Engineer: The target is the addiction module killer protein from Bacteroidales: MEINFKEIYLRDLYEKGKADKKHRFQPQIIKRYIRVIDLMVNEDNVLGLTKYNSLNYEHLSGNKEGLSSVRVNDQYRIEFEEEIEDGKTIATICNITELSNHYK

The starting nanobody, numbered sequentially along its chain, is: EVQLVESGGGLVQPGGSLRLSCAASGFAVSDGYMSWVRQAPGKGLEWIGRIKRDGTINYNPSLKSLVTISRDNSKNTLYLQMNSLRAEDTATYYCATIVFPSELTIKMYWGQGTTVTVSS

Computed backbone of the complex, before any changes:
């Protein structure tokens, strides 16, 4: 499926494997982020994410209503918006909004 | 339109060598993150290696001594050289690419695969 990075640092983590001064992550987190993005882009749609129990794909609630997430490790998750392309019934676009550590 | 077409598969004897080709169209191979992946009969997908836009190549450690990935930018083609083939290397071999349609977007495309059979 299509992956959009909502901020440049998210693209640079994937493409360059490097954090910037505002968004600091340990190298092991960056490696896992890259692997999870690879898993996501390889799926046809968001239902493909359910095949991987370690991703713990879920829809968020409360102040993050409308977002979804997948697990990177015990401390970090990738947060994203889902989009359904015209003529589809399942989301085929993920808009990556944050690599978040709010879960530990 | 992005397309990937693998070729060069077929029947080969144990101990033989084979070079697979992946002809790309709709993007330059130098601008893609390109991968080789295989699927043995009744097995899951096994990644072989990836060549990045800057030319850096990462291999699956278990296959590193058996395969070589290269590309020819003038022919817009990715290659997989395989040596010392064994029956366990029998699989469908796919090339795949991540392209960057825009600065902040990635998308993945697959070829149809080419079948390699290693048998005496």
């Amino acid at each position: 499926m299509e992956i959009n990075f909502k901020e440049i640092y998210l693209r640079d983590l994937y493409e360059k494997g490097k954090a910037d001064k505002k968004h600091r992550f340990q190298p092991q987190i960056i490696k896992r982020y890259i692997r999870v993005i690879d898993l996501m882009v390889n799926e046809d749609n968001v239902l493909g994410l359910t095949k991987y129990n370690s991703l713990n794909y879920e829809h968020l609630s409360g102040n993050k209503e409308g977002l979804s997430s997948v697990r990177v490790n015990d401390q970090y998750r990738i947060e994203f918006e889902e989009e359904i392309e015209d003529g589809k019934t399942i989301a085929t676009i993920c808009n990556i909004t944050e690599l978040s550590n709010h879960y530990k | 339109e992005v397309q990937l077409v693998e070729s060069g598969g077929g029947l080969v004897q144990p101990g033989g060598s084979l070079r697979l080709s992946c002809a790309a169209s709709g993007f330059a191979v130098s601008d893609g993150y390109m991968s080789w992946v295989r699927q043995a009969p009744g097995k899951g997908l096994e990644w072989i290696g990836r060549i990045k836009r800057d030319g850096t190549i990462n291999y699956n450690p278990s296959l590193k001594s058996l395969v070589t990935i290269s590309r020819d930018n003038s022919k817009n083609t990715l290659y997989l050289q395989m040596n010392s083939l064994r029956a366990e290397d029998t699989a469908t071999y796919y090339c795949a690419t991540i392209v960057f349609p825009s600065e902040l977007t990635i998308k993945m495309y697959w070829g149809q695969g080419t079948t390699v059979t290693v048998s005496s």

Analyst: All structures and binding outcomes here are computed rather than measured.

Engineer: Binder I98, in CDR3, rests against target V41. Does I to Y at position 98 favour binding or disfavour it?

Analyst: The prediction strongly disfavours it. No reliable bound arrangement emerges, perhaps because tyrosine's ring is too bulky for the space beside V41. The starting design remains the current lead.

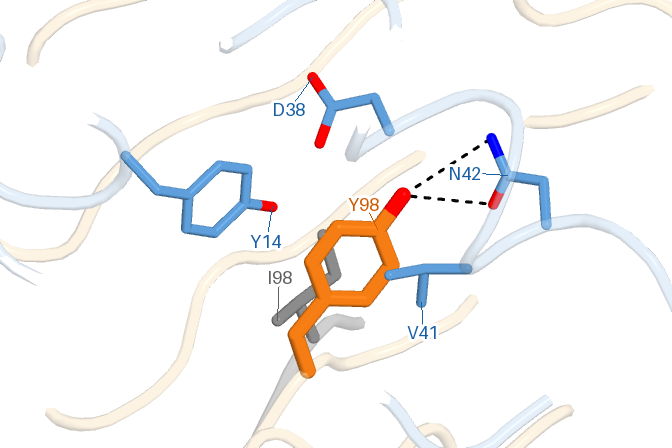
I to Y at position 98, with the old side chain gray, the new one orange, and target Y14, D38, V41 and N42 blue. Dashes in these pictures mark polar contacts in a single prediction; the discussion ignores those that don't recur across predictions.

Engineer: Take A to T at position 28 with R to P at position 53. Binder A28, in CDR1, has no steady partner, while R53, in CDR2, forms a salt bridge with target E15. Would this mutant bind better or worse than the current lead?

Analyst: Far worse, as modelled, with no dependable placement. Proline removes the charge and constrains the backbone, but this pair cannot show which substitution is responsible.

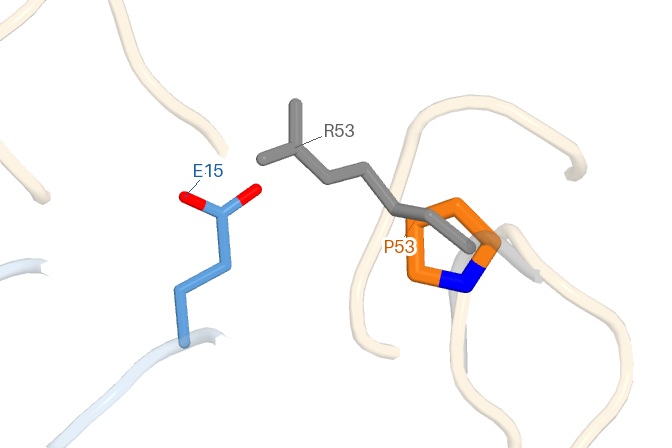
R to P at position 53, beside target E15.

Engineer: R to H at position 50 replaces a CDR2 residue that pairs with the charge of target D38. Keep or toss?

Analyst: Either, since predicted binding is about the same, so the current lead stays. That salt bridge goes, as do the contacts of binder Y33 and R53 with target E15. Y33 instead meets target D38 and hydrogen-bonds to N42, which may compensate.

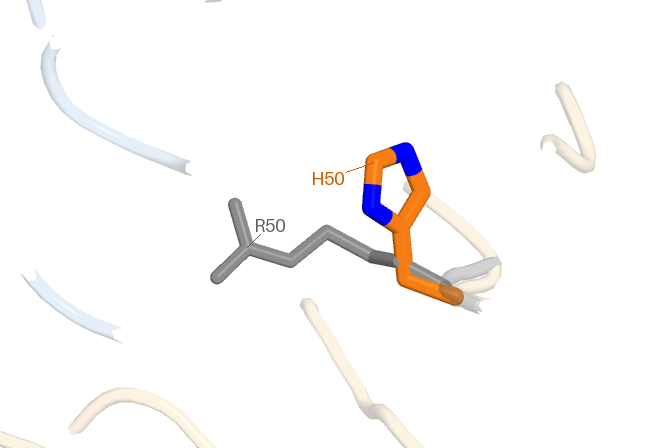
R to H at position 50, with the old binder laid onto the new pose.

Engineer: Would R to N at position 53, giving up the salt bridge to target E15, help or hurt?

Analyst: It is predicted to hurt. Asparagine only grazes E15, although binder Y33 gains contact with target Y14. The shorter, neutral side chain probably makes a poorer partner for the glutamate.

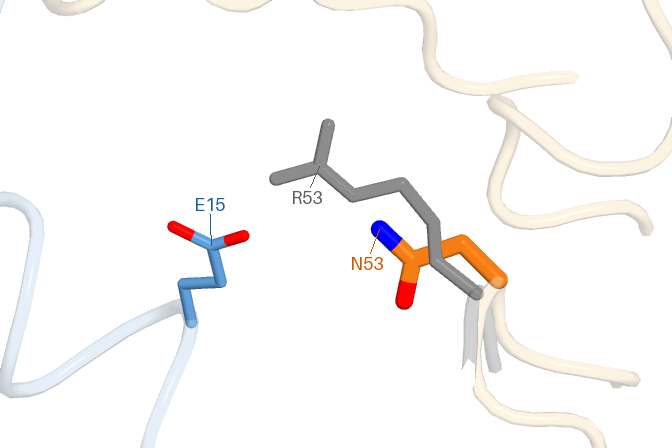
R to N at position 53, near target E15.

Engineer: In CDR3, L104 lies against target F5, I8 and R11 and bonds backbone to backbone with F5. Binder T105 touches target E2 and hydrogen-bonds to N4. Do L to E at position 104 and T to L at position 105 together favour binding or disfavour it?

Analyst: They heavily disfavour predicted binding, leaving no credible complex. A charge against nonpolar side chains could be costly, as could losing threonine's hydroxyl, but the effects are not separated.

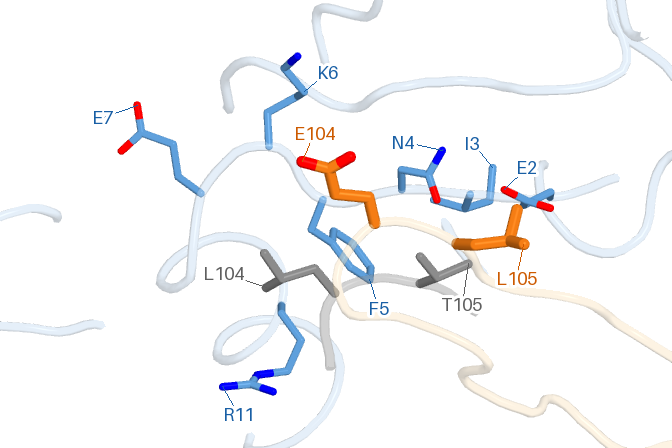
L to E at position 104 and T to L at position 105, laid onto the earlier pose, with target E2, I3, N4, F5, K6, E7 and R11.

Engineer: With R to I at position 53, again replacing the partner of target E15, would binding be better or worse?

Analyst: Far worse in the prediction, and the binder finds no convincing position. Isoleucine's side chain offers glutamate neither charge nor a hydrogen bond, which may be why.

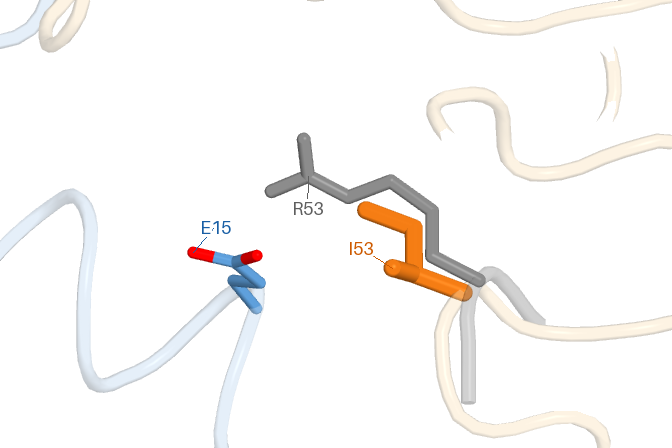
R to I at position 53, beside target E15.

Engineer: L to M at position 104 changes the side chain lying on target F5, I8 and R11. Keep or toss?

Analyst: Keep; predicted binding improves, making this the current lead. Methionine preserves those contacts and the backbone bond and also reaches target E7, while binder Y33 picks up target Y14. A longer, flexible nonpolar chain seems to follow this surface better.

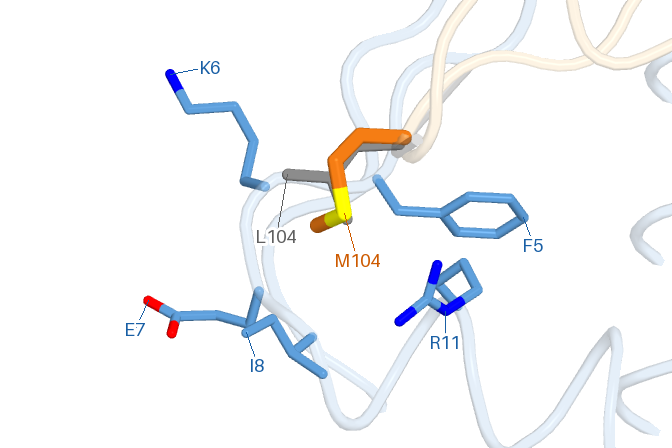
L to M at position 104, among target F5, K6, E7, I8 and R11.

Engineer: Binder T105 touches target E2 and bonds to N4. Would T to N at position 105 help or hurt?

Analyst: It is expected to hurt badly. Asparagine hydrogen-bonds to target E2, N4 and the I3 backbone, but binder M104 loses target R11, and binder K107 loses E2. The new bonds may come at the expense of the loop's fit, though the contacts hardly explain so large a drop.

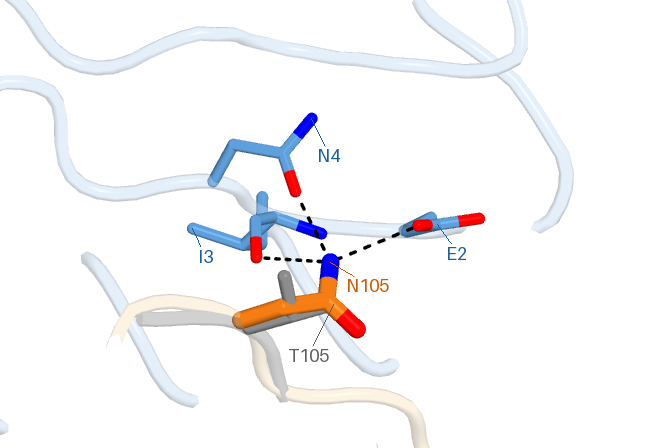
T to N at position 105, with target E2, I3 and N4.

Engineer: In CDR1, Y33 sits against target Y14 and E15 and hydrogen-bonds to the E15 backbone. Does Y to F at position 33 favour binding or disfavour it?

Analyst: It favours computed binding and joins M104 in the current lead. The ring retains both neighbours without the hydrogen bond. Possibly that bond does not repay the cost of stripping water from the hydroxyl.

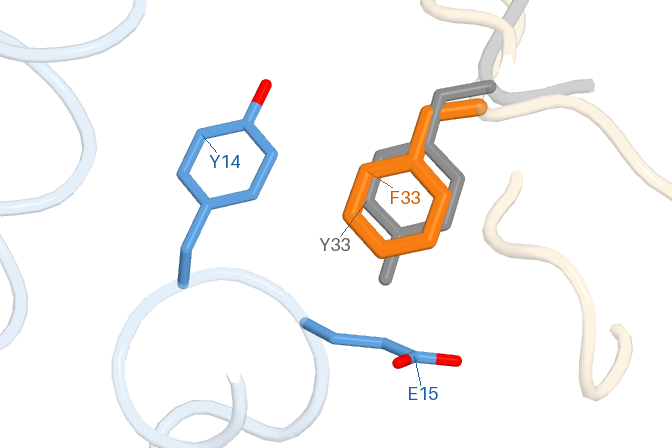
Y to F at position 33, against target Y14 and E15.

Engineer: In CDR3, I106 nestles among target I3, F5, Y14 and V41 and pairs with the I3 backbone, while binder K107 touches target E2. Would I to Y at position 106 with K to H at position 107 bind better or worse?

Analyst: Far worse, by prediction, with no trustworthy binding mode. Tyrosine may overfill the hydrophobic pocket, though histidine could contribute too.

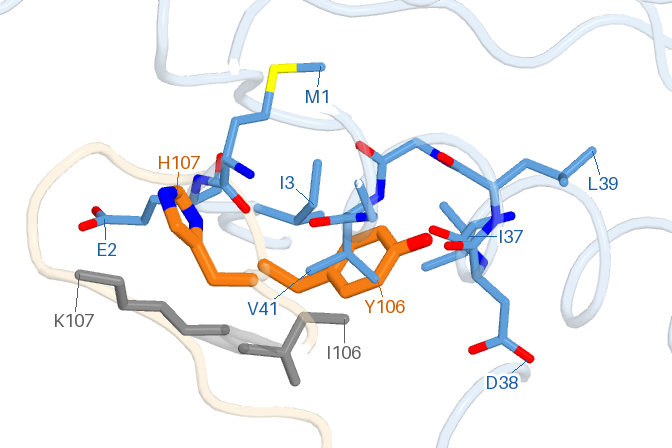
I to Y at position 106 and K to H at position 107, laid onto the earlier pose, with target M1 to I3 and I37 to N42.

Engineer: F to W at position 33 enlarges the ring resting on target Y14 and E15. Keep or toss?

Analyst: Toss; modelled binding worsens. Tryptophan touches the same residues, so the contacts do not explain it. The site may simply suit a smaller, wholly nonpolar ring.

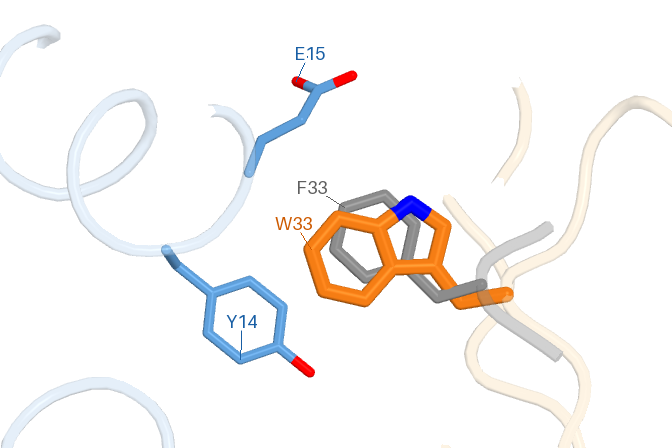
F to W at position 33, against target Y14 and E15.

Engineer: Binder F33 lies on target Y14 and E15, and binder R50 pairs with target D38. Would F to Y at position 33 plus R to S at position 50 help or hurt?

Analyst: They hurt greatly in the prediction, and the binder shifts. Y33 has no steady contact, and S50 only brushes target N42. Binder S35 bonds to N42, but framework W110 loses it, and K107 leaves target E2. Restoring tyrosine undoes an earlier gain, and the small serine may further loosen this face.

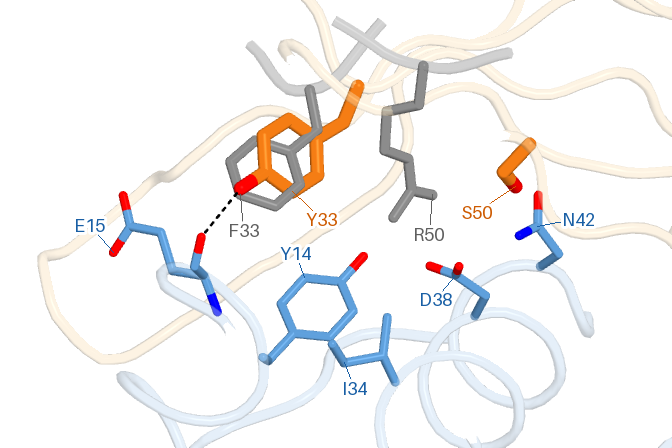
F to Y at position 33 and R to S at position 50, with target Y14, E15, I34, D38 and N42.

Engineer: Does R to P at position 53 alone, replacing the salt bridge partner of target E15, favour binding or disfavour it?

Analyst: It strongly disfavours modelled binding. Proline makes no lasting contact, binder F33 loses target Y14, and binder E103 loses its salt bridge to target R11, although binder F100 now meets R11. The disruption seems to spread beyond CDR2.

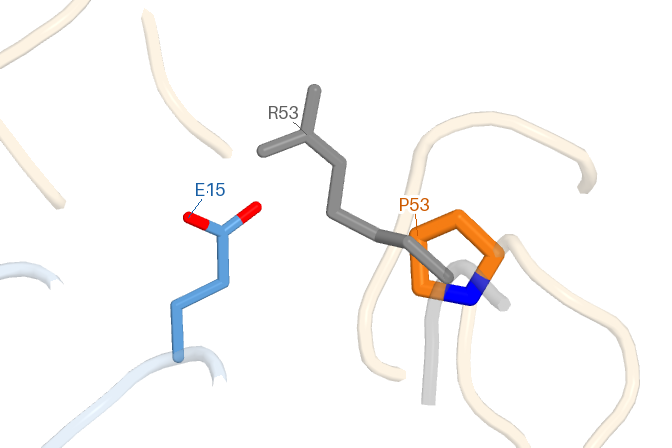
R to P at position 53, near target E15.

Engineer: Binder T105 contacts target E2 and N4, and I106 fills the pocket beside target I3. Would T to S at position 105 with I to K at position 106 bind better or worse?

Analyst: Far worse, as computed, and in a different orientation. Serine just skims target N42, while lysine lies against V41 and N42, bonds to N42 through its backbone and forms a salt bridge with target D44. The pocket probably rejects a charge, though neither substitution is isolated.

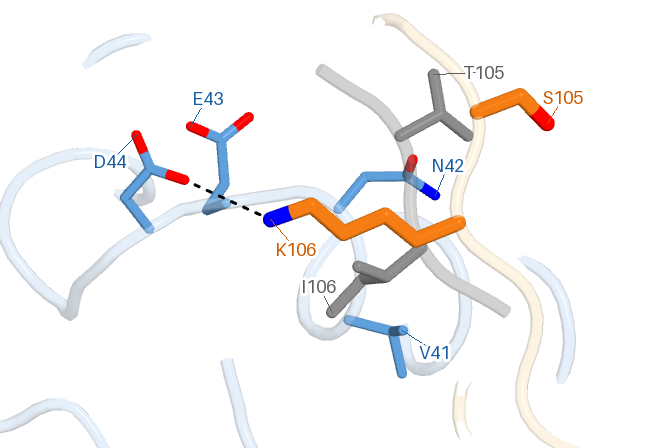
I to K at position 106 and T to S at position 105, with the old binder laid onto the new pose beside target V41, N42, E43 and D44.

Engineer: I to V at position 106 shortens the side chain among target I3, F5, Y14 and V41. Keep or toss?

Analyst: Toss; predicted binding weakens. Valine holds the backbone bond and the other contacts but loses V41, apparently leaving the pocket underfilled.

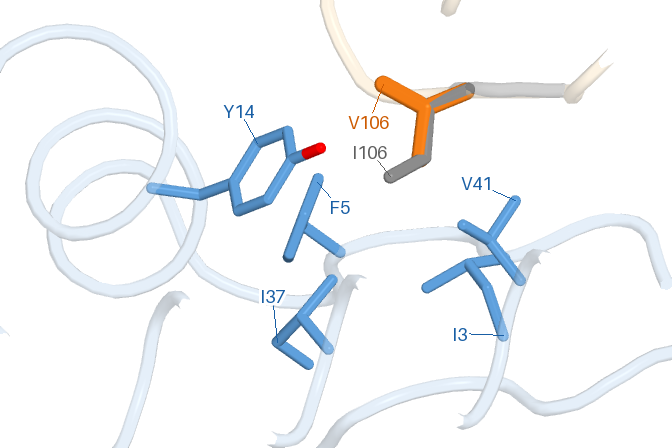
I to V at position 106, among target I3, F5, Y14, I37 and V41.

Engineer: Binder R53 pairs with target E15, which F100 in CDR3 only grazes. Would R to N at position 53 with F to W at position 100 help or hurt?

Analyst: They are predicted to help, and both enter the current lead. W100 lies against target Y14 and E15, N53 hydrogen-bonds to E15, and binder K52 bonds to the E15 backbone. Binder E103 loses its backbone bond to target R11. Since asparagine alone hurts in an earlier design, the broader ring plausibly drives the gain, but no mutant isolates it.

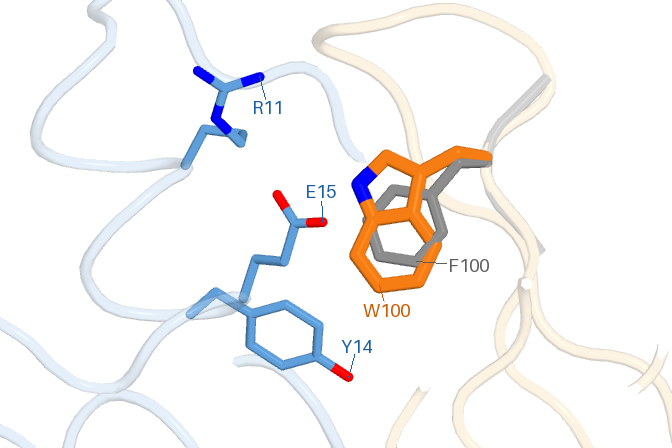
F to W at position 100, with target R11, Y14 and E15.

Engineer: Does I to L at position 106, reshaping the side chain between target I3, F5, Y14 and V41, favour binding or disfavour it?

Analyst: The prediction disfavours it. Like valine, leucine keeps the backbone bond but misses V41. Binder E103 also trades its salt bridge with target R11 for a backbone bond. Branching seems to matter here as well as size.

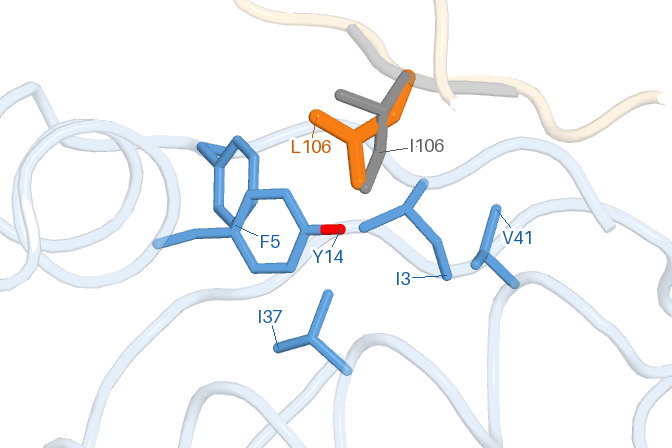
I to L at position 106, among target I3, F5, Y14, I37 and V41.

Engineer: Binder M104 covers target F5, E7, I8 and R11 and bonds to the F5 backbone. Would M to G at position 104 bind better or worse?

Analyst: Far worse, as predicted, with no well-defined complex. Glycine removes the packing surface and probably makes the loop too flexible.

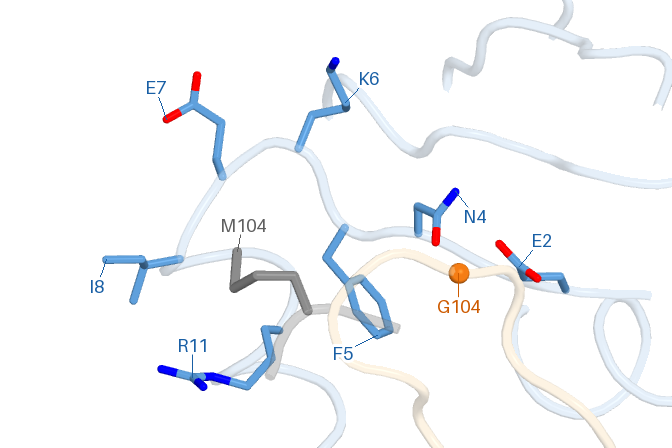
M to G at position 104, laid onto the earlier pose, with target E2, N4, F5, K6, E7, I8 and R11.

Engineer: Which design is best overall?

Analyst: The one carrying F33, N53, W100 and M104, predicted to bind far better than the start, with a confidently modelled interface: EVQLVESGGGLVQPGGSLRLSCAASGFAVSDGFMSWVRQAPGKGLEWIGRIKNDGTINYNPSLKSLVTISRDNSKNTLYLQMNSLRAEDTATYYCATIVWPSEMTIKMYWGQGTTVTVSS

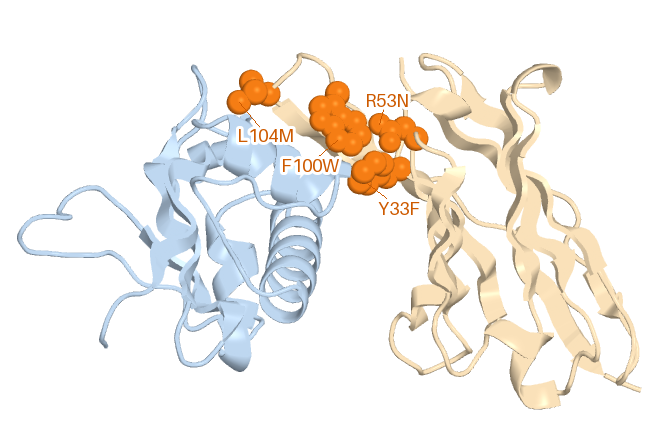
The whole final complex, with the target pale blue, the binder pale orange and side chains that differ from the start as orange spheres.

Engineer: What does this target want from a binder?

Analyst: The predictions favour a CDR3 whose backbone pairs with the target strand at I3 and F5. Along it, they prefer flexible, nonpolar methionine at 104, threonine at 105 facing target E2 and N4, and isoleucine at 106 reaching across to target V41. Binder I98 and M108 also cover V41, and W110 bonds to target N42.

Against target Y14 and E15, they favour phenylalanine at 33 and tryptophan at 100 combined with polar asparagine at 53. Binder E103 and R50 form salt bridges with target R11 and D38, though histidine is tolerated at 50.

They argue against tyrosine at 98, tryptophan at 33, proline or isoleucine at 53, glycine at 104, asparagine at 105, and even close relatives of isoleucine at 106. Charges at 104 or 106 also look unfavourable, though that evidence comes only from paired substitutions.